Student: The target is a DinB family protein from Cytophagaceae: MSLLKELIALYDRDLKALRNEIESYPDDASVWKKAEGINNPGGNVFLHLMGNLNTFFGAVYANTGYVRDRPLEFSASGISRAKLLAMLDEIHPIVLQVLRDFPAEKLGEIYPIKIFDEEKTVSYIFIHLETHLAYHLGQMNYHRRILS

The starting design is a 69-residue minibinder: MDEEIKEVLEEFANEVFKKDGKLPPEEFVDIGVDYLRKALEGDDEALFEFAKKLDKIFEKHGIDIYKYI

Modelled complex:
Amino acid sequence: MSLLKELIALYDRDLKALRNEIESYPDDASVWKKAEGINNPGGNVFLHLMGNLNTFFGAVYANTGYVRDRPLEFSASGISRAKLLAMLDEIHPIVLQVLRDFPAEKLGEIYPIKIFDEEKTVSYIFIHLETHLAYHLGQMNYHRRILS
Amino acid sequence: MDEEIKEVLEEFANEVFKKDGKLPPEEFVDIGVDYLRKALEGDDEALFEFAKKLDKIFEKHGIDIYKYI
Repeated sequence: MSLLKELIALYDRDLKALRNEIESYPDDASVWKKAEGINNPGGNVFLHLMGNLNTFFGAVYANTGYVRDRPLEFSASGISRAKLLAMLDEIHPIVLQVLRDFPAEKLGEIYPIKIFDEEKTVSYIFIHLETHLAYHLGQMNYHRRILS
Repeated sequence: MDEEIKEVLEEFANEVFKKDGKLPPEEFVDIGVDYLRKALEGDDEALFEFAKKLDKIFEKHGIDIYKYI
């Protein structure tokens, strides 16, 4: 299986899992509930993932015009699960479309914007962002589990 | 699993840990490879274990590999 086909499978699986995590919270308030041993409630982790994906896929490759406010990702609260799911419904197909349309021969090129001190290839960034998505999904799962 | 995924995880580990004057923990790349393999195979529990294992490494080494994104 090619790298892009593997990435499409991984991102699609994890974005579906993200939808399931939001849907599995018992109510809208629980998404924002602070808990001992948890740095960020699941809602803030979710907003962080939305800002991340809307930036690095949406703005960079899909020309969405998204302008990130990273501090707001961690300070916001009180957003309903329905509104969070609507955010996901918008970015999920964009991520997959970018990956489906991405020319395999360009995976070795430098990612269009600077994120780290050193330049990184597109493949590096796509893999890094997948592990970032998976990591935060696990944090949300833990937050939800300790609330039940 | 595409060998390039493993190579990128190794490059990432080297960059992150060498900046602090540390050698990468051997299990770091294995944790990422194991998760991605299990995810491609449809293992629904792999996600939780992946996040827990990474948190332990981040805590042990005092790092946050995702702080810029």

Where do they meet?

Tutor: Mainly along target helices, with Leu3, Leu10, Arg13 and Asp14 on one stretch and Tyr124, His128, Thr131, Ala134 and Tyr135 on another. Every structure and binding outcome here comes from computation, not experiment. Each variant is compared with the template, the best design so far.

Student: Should I worry about p.Phe12Ile/p.Ile69Val?

Tutor: No, predicted binding improves, and this becomes the template. In the binder's first helix, Ile12 keeps phenylalanine's contacts with target Tyr124 and His128. Terminal Val69 retains isoleucine's partners and adds target Leu129, while binder Tyr68 gains target Phe116. Neither replacement can be credited alone.

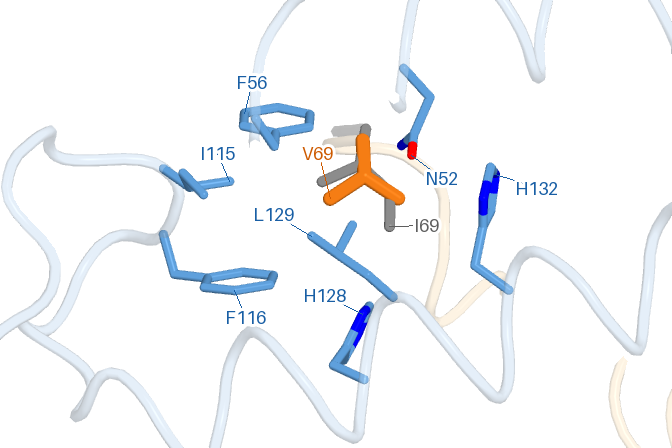
The p.Ile69Val replacement near target Phe56, His128, Leu129 and His132, with the old side chain gray, the new orange and target residues blue. Only one of the repeated predictions is pictured each time, with dashes for its possible hydrogen bonds; only those that persist from model to model count as bonds in the text.

Student: Does p.Ile12Val/p.Glu15Ile make the binder stick better?

Tutor: No, predicted binding is far worse, with no reliable placement of the binder. Shrinking Ile12 may weaken packing, while losing Glu15 removes a salt bridge to target Lys120 and a hydrogen bond to target Tyr124.

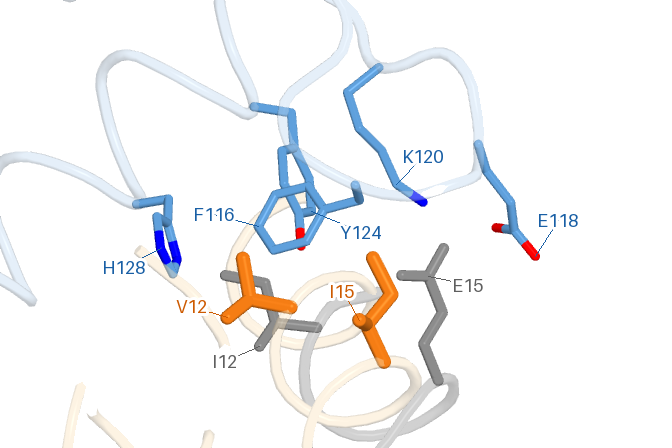
The p.Ile12Val/p.Glu15Ile replacements beside target Glu118, Lys120, Tyr124 and His128.

Student: Describe the predicted effect of p.Leu36Phe.

Tutor: Improvement. In the binder's second helix, leucine touches target Leu10. Phenylalanine also reaches target Ile127, Glu130 and Thr131, so its broad ring probably helps by bridging both stretches. It joins the template.

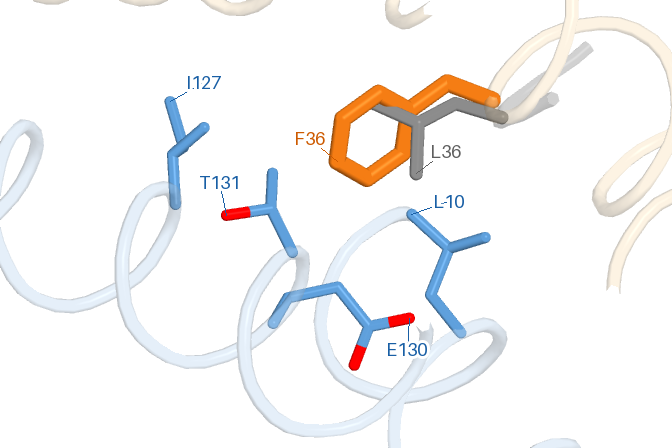
The p.Leu36Phe replacement among target Leu10, Ile127, Glu130 and Thr131.

Student: Characterise the outcome of p.Phe50Tyr.

Tutor: Impaired binding is predicted. Phe50, in the binder's third helix, lies against target Thr131, Ala134 and Tyr135, whereas tyrosine keeps only Ala134. Its hydroxyl may be hard to accommodate there.

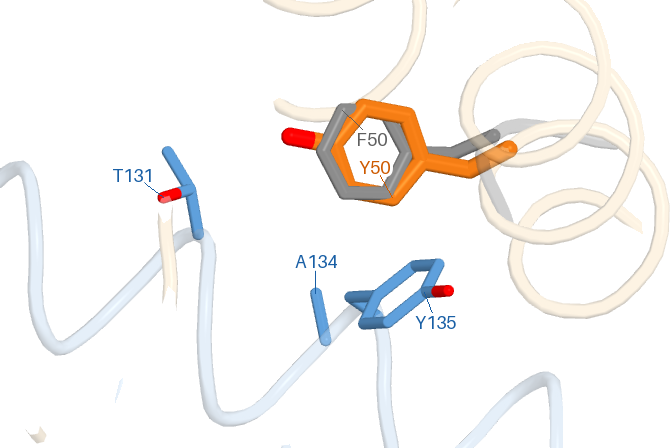
The p.Phe50Tyr replacement beside target Thr131, Ala134 and Tyr135.

Student: Is p.Leu54Phe cause for concern?

Tutor: No, it seems to leave predicted binding alone. Either hydrophobic side chain rests on target Tyr135 from the binder's third helix. The template keeps leucine.

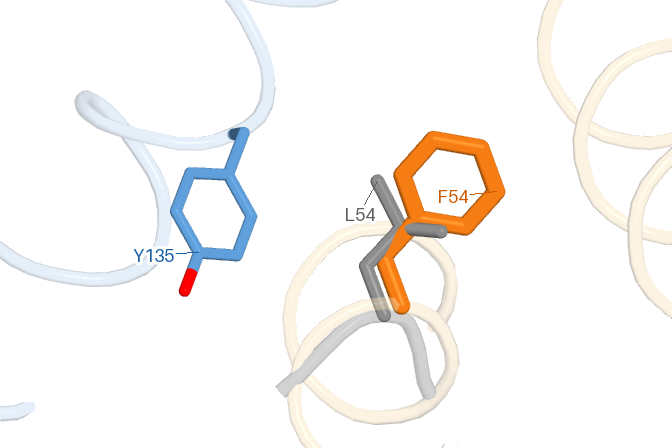
The p.Leu54Phe replacement beside target Tyr135.

Student: Does p.Tyr35Asn strengthen binding?

Tutor: No, predicted binding falls sharply. Tyr35, in the binder's second helix, hydrogen-bonds to target Asp14 and packs against Ala134. Asparagine, though polar, seems too short: it loses that bond and only grazes Ala134.

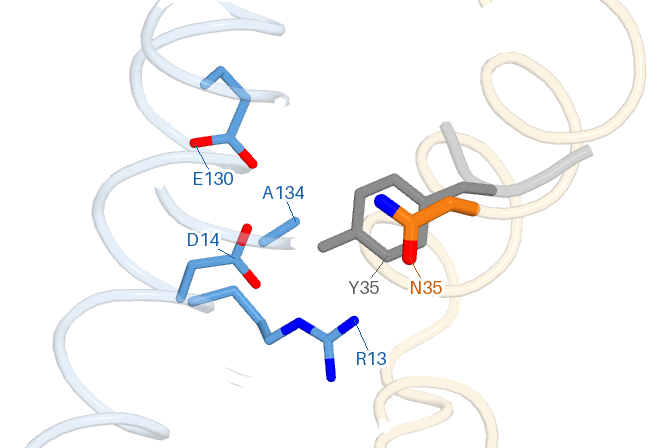
The p.Tyr35Asn replacement near target Asp14, Glu130 and Ala134.

Student: Sum up p.Ile12Tyr/p.Phe36Ala.

Tutor: Decline, predicted to be large, with no dependable bound structure. Alanine removes the ring spanning target Leu10 and Thr131, and tyrosine might crowd target Tyr124 and His128, but their effects cannot be separated.

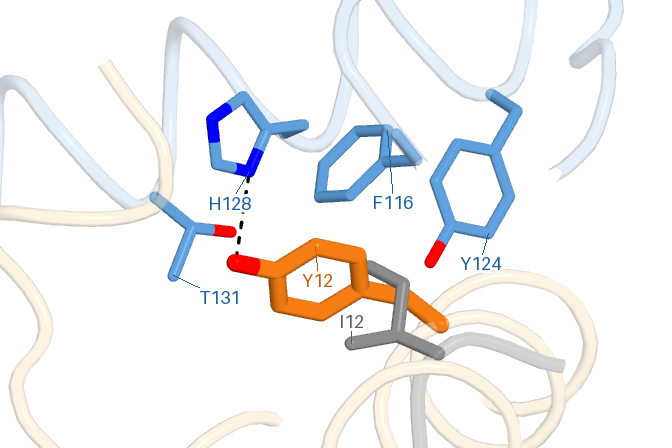
The p.Ile12Tyr replacement near target Phe116, Tyr124 and His128.

Student: How would you characterise p.Leu47Ala?

Tutor: Improved predicted binding, so it enters the template. Like leucine, this third-helix alanine touches target Ala134 and Leu137. Binder Tyr35 gains a hydrogen bond to target Glu130, and binder Ala39 a backbone bond to target Arg13, although binder Lys19 loses its salt bridge to target Asp117. Less bulk may let the helices settle better.

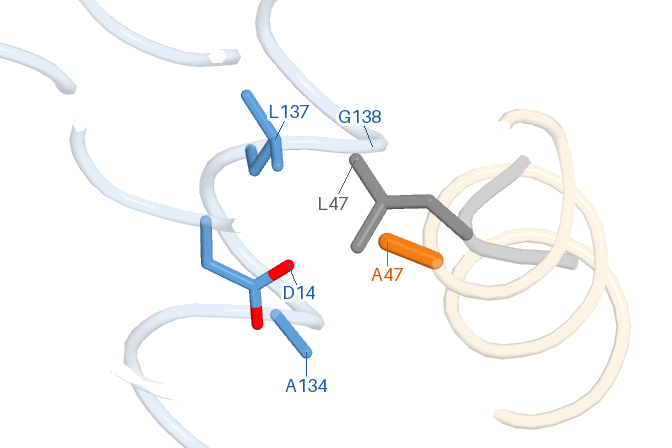
The p.Leu47Ala replacement beside target Ala134, Leu137 and Gly138.

Student: Should I worry about p.Lys19Asp?

Tutor: No, predicted binding holds steady. Lys19, in the binder's first helix, now only brushes target Asp117, and aspartate makes no lasting contact, so the charge probably matters little. Lysine stays.

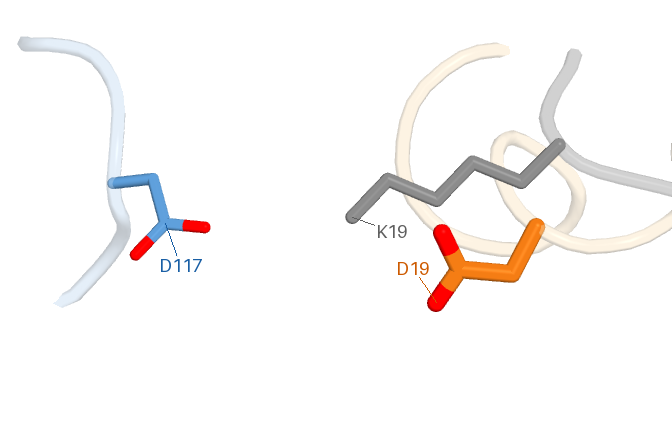
The p.Lys19Asp replacement near target Asp117.

Student: Does p.Glu4Asp give a tighter hold?

Tutor: No, predicted binding stays roughly where it was. First-helix Glu4 touches target Leu3 and hydrogen-bonds to target Ser123. The shorter aspartate loses that bond, which appears dispensable. The template is unchanged.

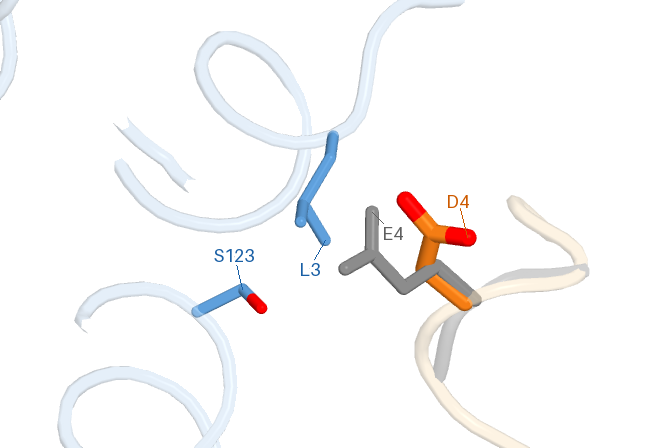
The p.Glu4Asp replacement beside target Leu3 and Ser123.

Student: A verdict on the prediction on p.Ala51Arg?

Tutor: Decline. Third-helix Ala51 sits against target Tyr135 and Gly138. Arginine additionally reaches target Gln139 and Tyr142, but binder Ala47 leaves target Ala134 and binder Tyr35 loses its bond to target Glu130. The bulk may displace its neighbours.

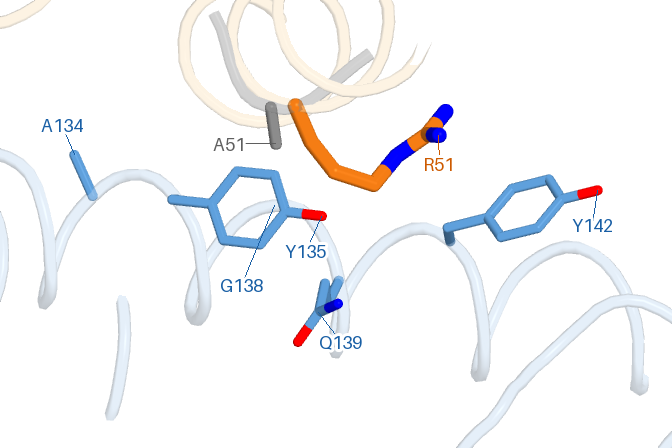
The p.Ala51Arg replacement among target Tyr135, Gly138, Gln139 and Tyr142.

Student: Characterise the outcome of p.Ala39Val.

Tutor: Weaker binding is expected. Second-helix Ala39 touches target Arg13 and hydrogen-bonds to it through the backbone. Valine adds contacts with target Leu10 and Asp14 but loses that bond, suggesting little room for branching.

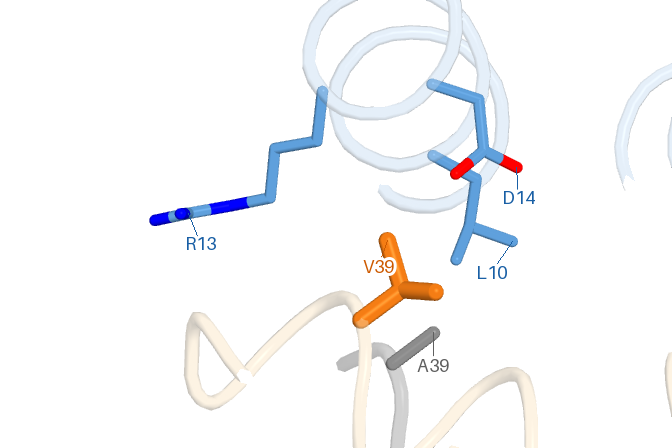
The p.Ala39Val replacement beside target Leu10, Arg13 and Asp14.

Student: Is p.Phe50Glu cause for concern?

Tutor: Yes, binding is predicted to worsen greatly. Glutamate keeps none of the ring's packing against target Thr131, Ala134 and Tyr135. A charge, costly to bury, probably suits this patch poorly.

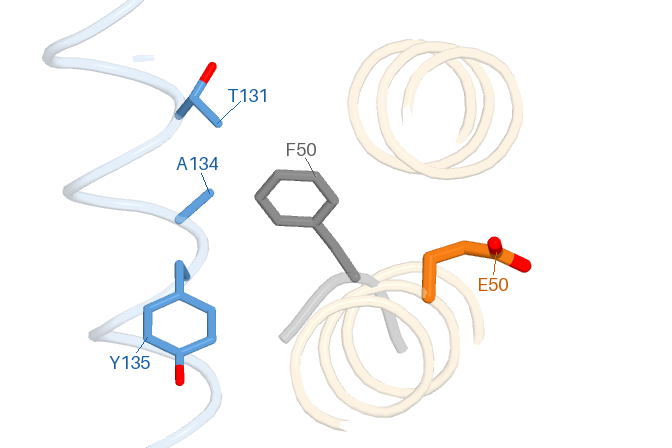
The p.Phe50Glu replacement near target Thr131, Ala134 and Tyr135.

Student: Does p.Phe50Val make it stick better?

Tutor: No, predicted binding is far worse. Valine is hydrophobic yet loses the same contacts. Taken with tyrosine and glutamate, this suggests the position needs both reach and a nonpolar tip.

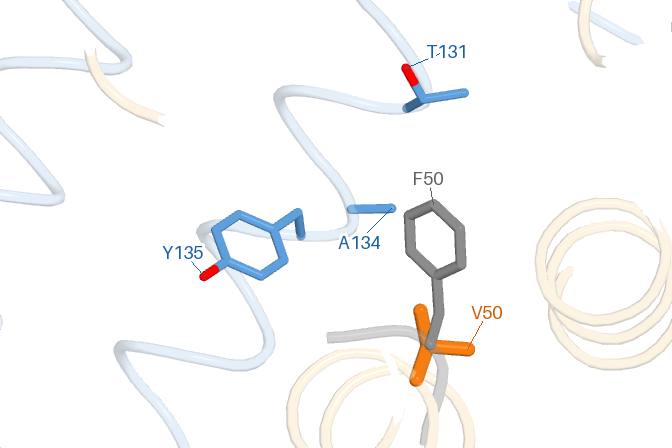
The p.Phe50Val replacement near target Thr131, Ala134 and Tyr135.

Student: Describe p.Asp43Asn/p.Ala51Arg.

Tutor: Decline, and the predicted drop is steep. Binder loop residue Asp43 makes a backbone hydrogen bond to target Arg13, which asparagine hardly contacts. Arginine again extends to target Gln139 and Tyr142. Since it costs less alone, the loop replacement probably adds harm.

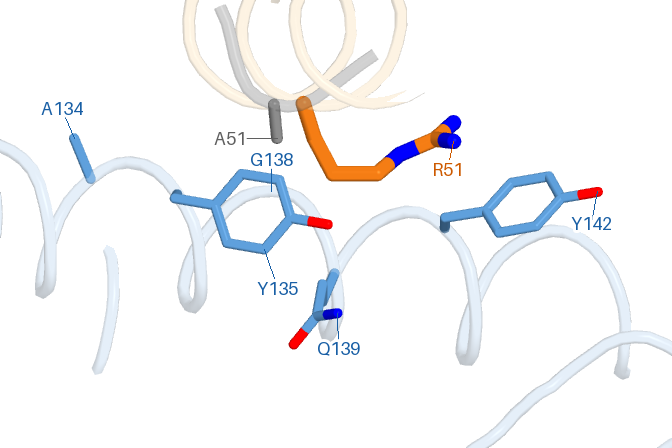
The p.Ala51Arg replacement near target Ala134, Tyr135, Gln139 and Tyr142.

Student: How would you characterise p.Glu4Leu?

Tutor: Essentially unchanged predicted binding. Leucine keeps target Leu3 and trades the hydrogen bond to target Ser123 for packing, again suggesting a tolerant position. Glutamate stays.

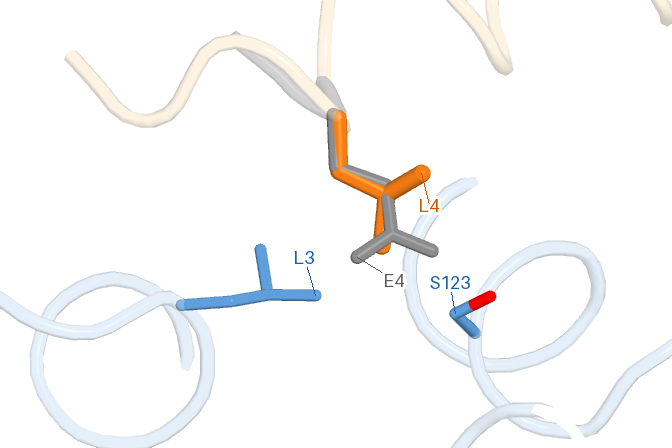
The p.Glu4Leu replacement beside target Leu3 and Ser123.

Student: Should I worry about p.Ala39Ile?

Tutor: Yes, much weaker binding is predicted. The backbone bond to target Arg13 survives, but packing against it disappears. As with valine, binder Tyr35 loses its bond to target Glu130 and binder Leu40 leaves target Glu6. Crowding could explain both variants.

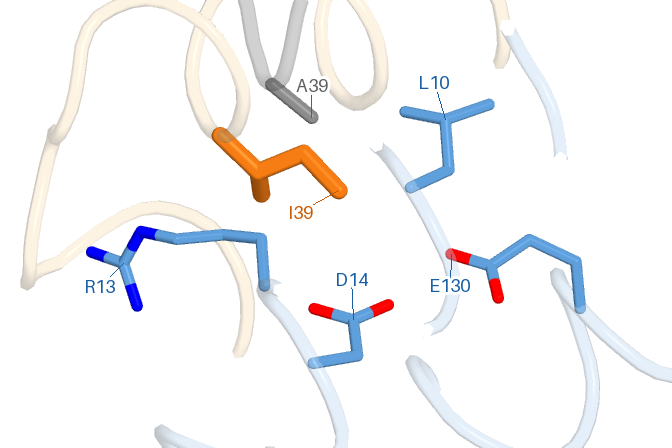
The p.Ala39Ile replacement among target Leu10, Arg13, Asp14 and Glu130.

Student: Does p.Gly42Val/p.Phe58Met improve the hold?

Tutor: No, predicted binding is far worse, and the binder's placement is uncertain. Valine may strain the binder loop near target Arg13, while methionine removes a third-helix ring that rests on target Tyr135. Either could contribute.

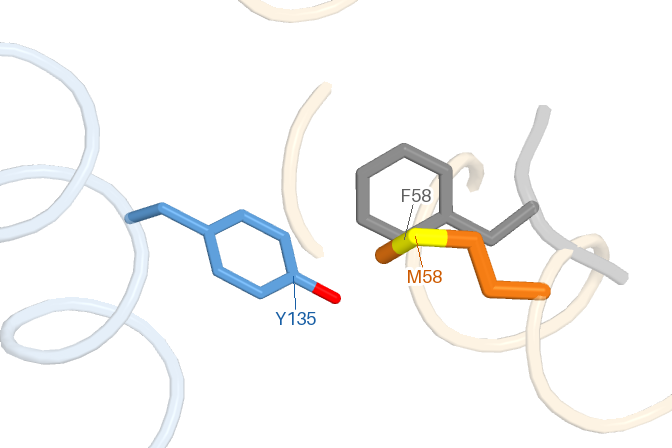
The p.Phe58Met replacement beside target Tyr135.

Student: A verdict on p.Gly42Ser?

Tutor: Decline, predicted to be severe, with no trustworthy bound arrangement. Gly42 only skims target Arg13, so contacts don't explain it. The loop may need backbone angles that glycine adopts more easily than serine or valine.

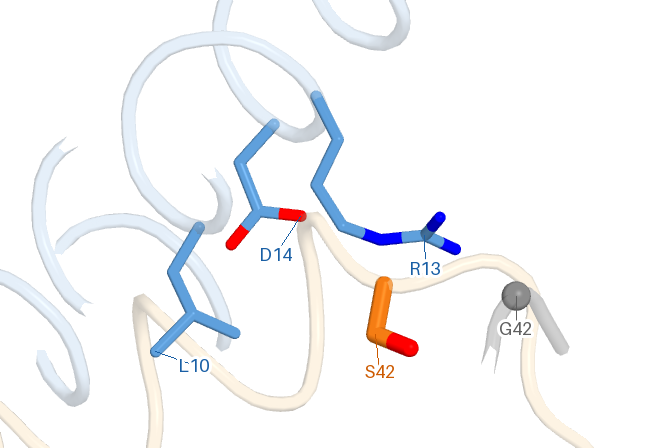
The p.Gly42Ser variant laid onto the template's pose, near target Leu10, Arg13 and Asp14.

Student: Which design comes out best?

Tutor: The one carrying p.Phe12Ile/p.Leu36Phe/p.Leu47Ala/p.Ile69Val, predicted to bind far better than the start, with a confidently modelled interface: MDEEIKEVLEEIANEVFKKDGKLPPEEFVDIGVDYFRKALEGDDEAAFEFAKKLDKIFEKHGIDIYKYV

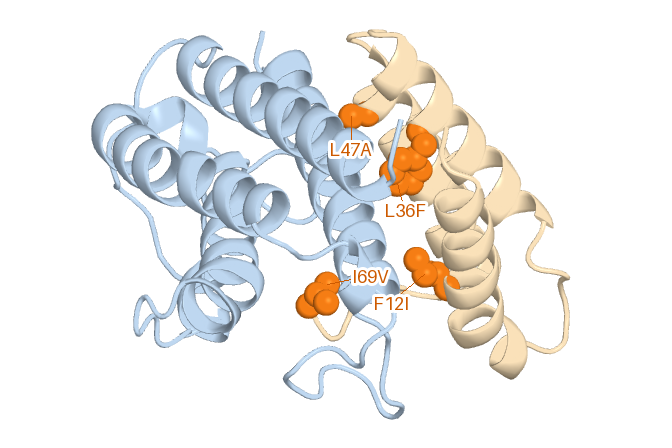
The final complex, with the target pale blue, the binder pale orange and side chains differing from the start as orange spheres.

Student: What does this target want from a binder?

Tutor: The predictions favor an aromatic centre: binder Phe36 across target Leu10, Ile127 and Thr131, binder Phe50 against target Thr131, Ala134 and Tyr135, and binder Tyr35 hydrogen-bonding to target Asp14 and Glu130. Binder Ile12 and Val69, favored as a pair, add hydrophobic packing around target His128. Binder Tyr66 also lies there and bonds to target Thr131, though no variant tests it.

Around that centre, they favor small binder residues: alanine at 39, 47 and 51, and glycine at 42. Positions 4, 19 and 54 tolerate the replacements tried. They argue against shortening Tyr35, making Phe50 smaller or more polar, replacing Gly42, or adding bulk at 39 or 51, even when the larger side chain touches more of the target.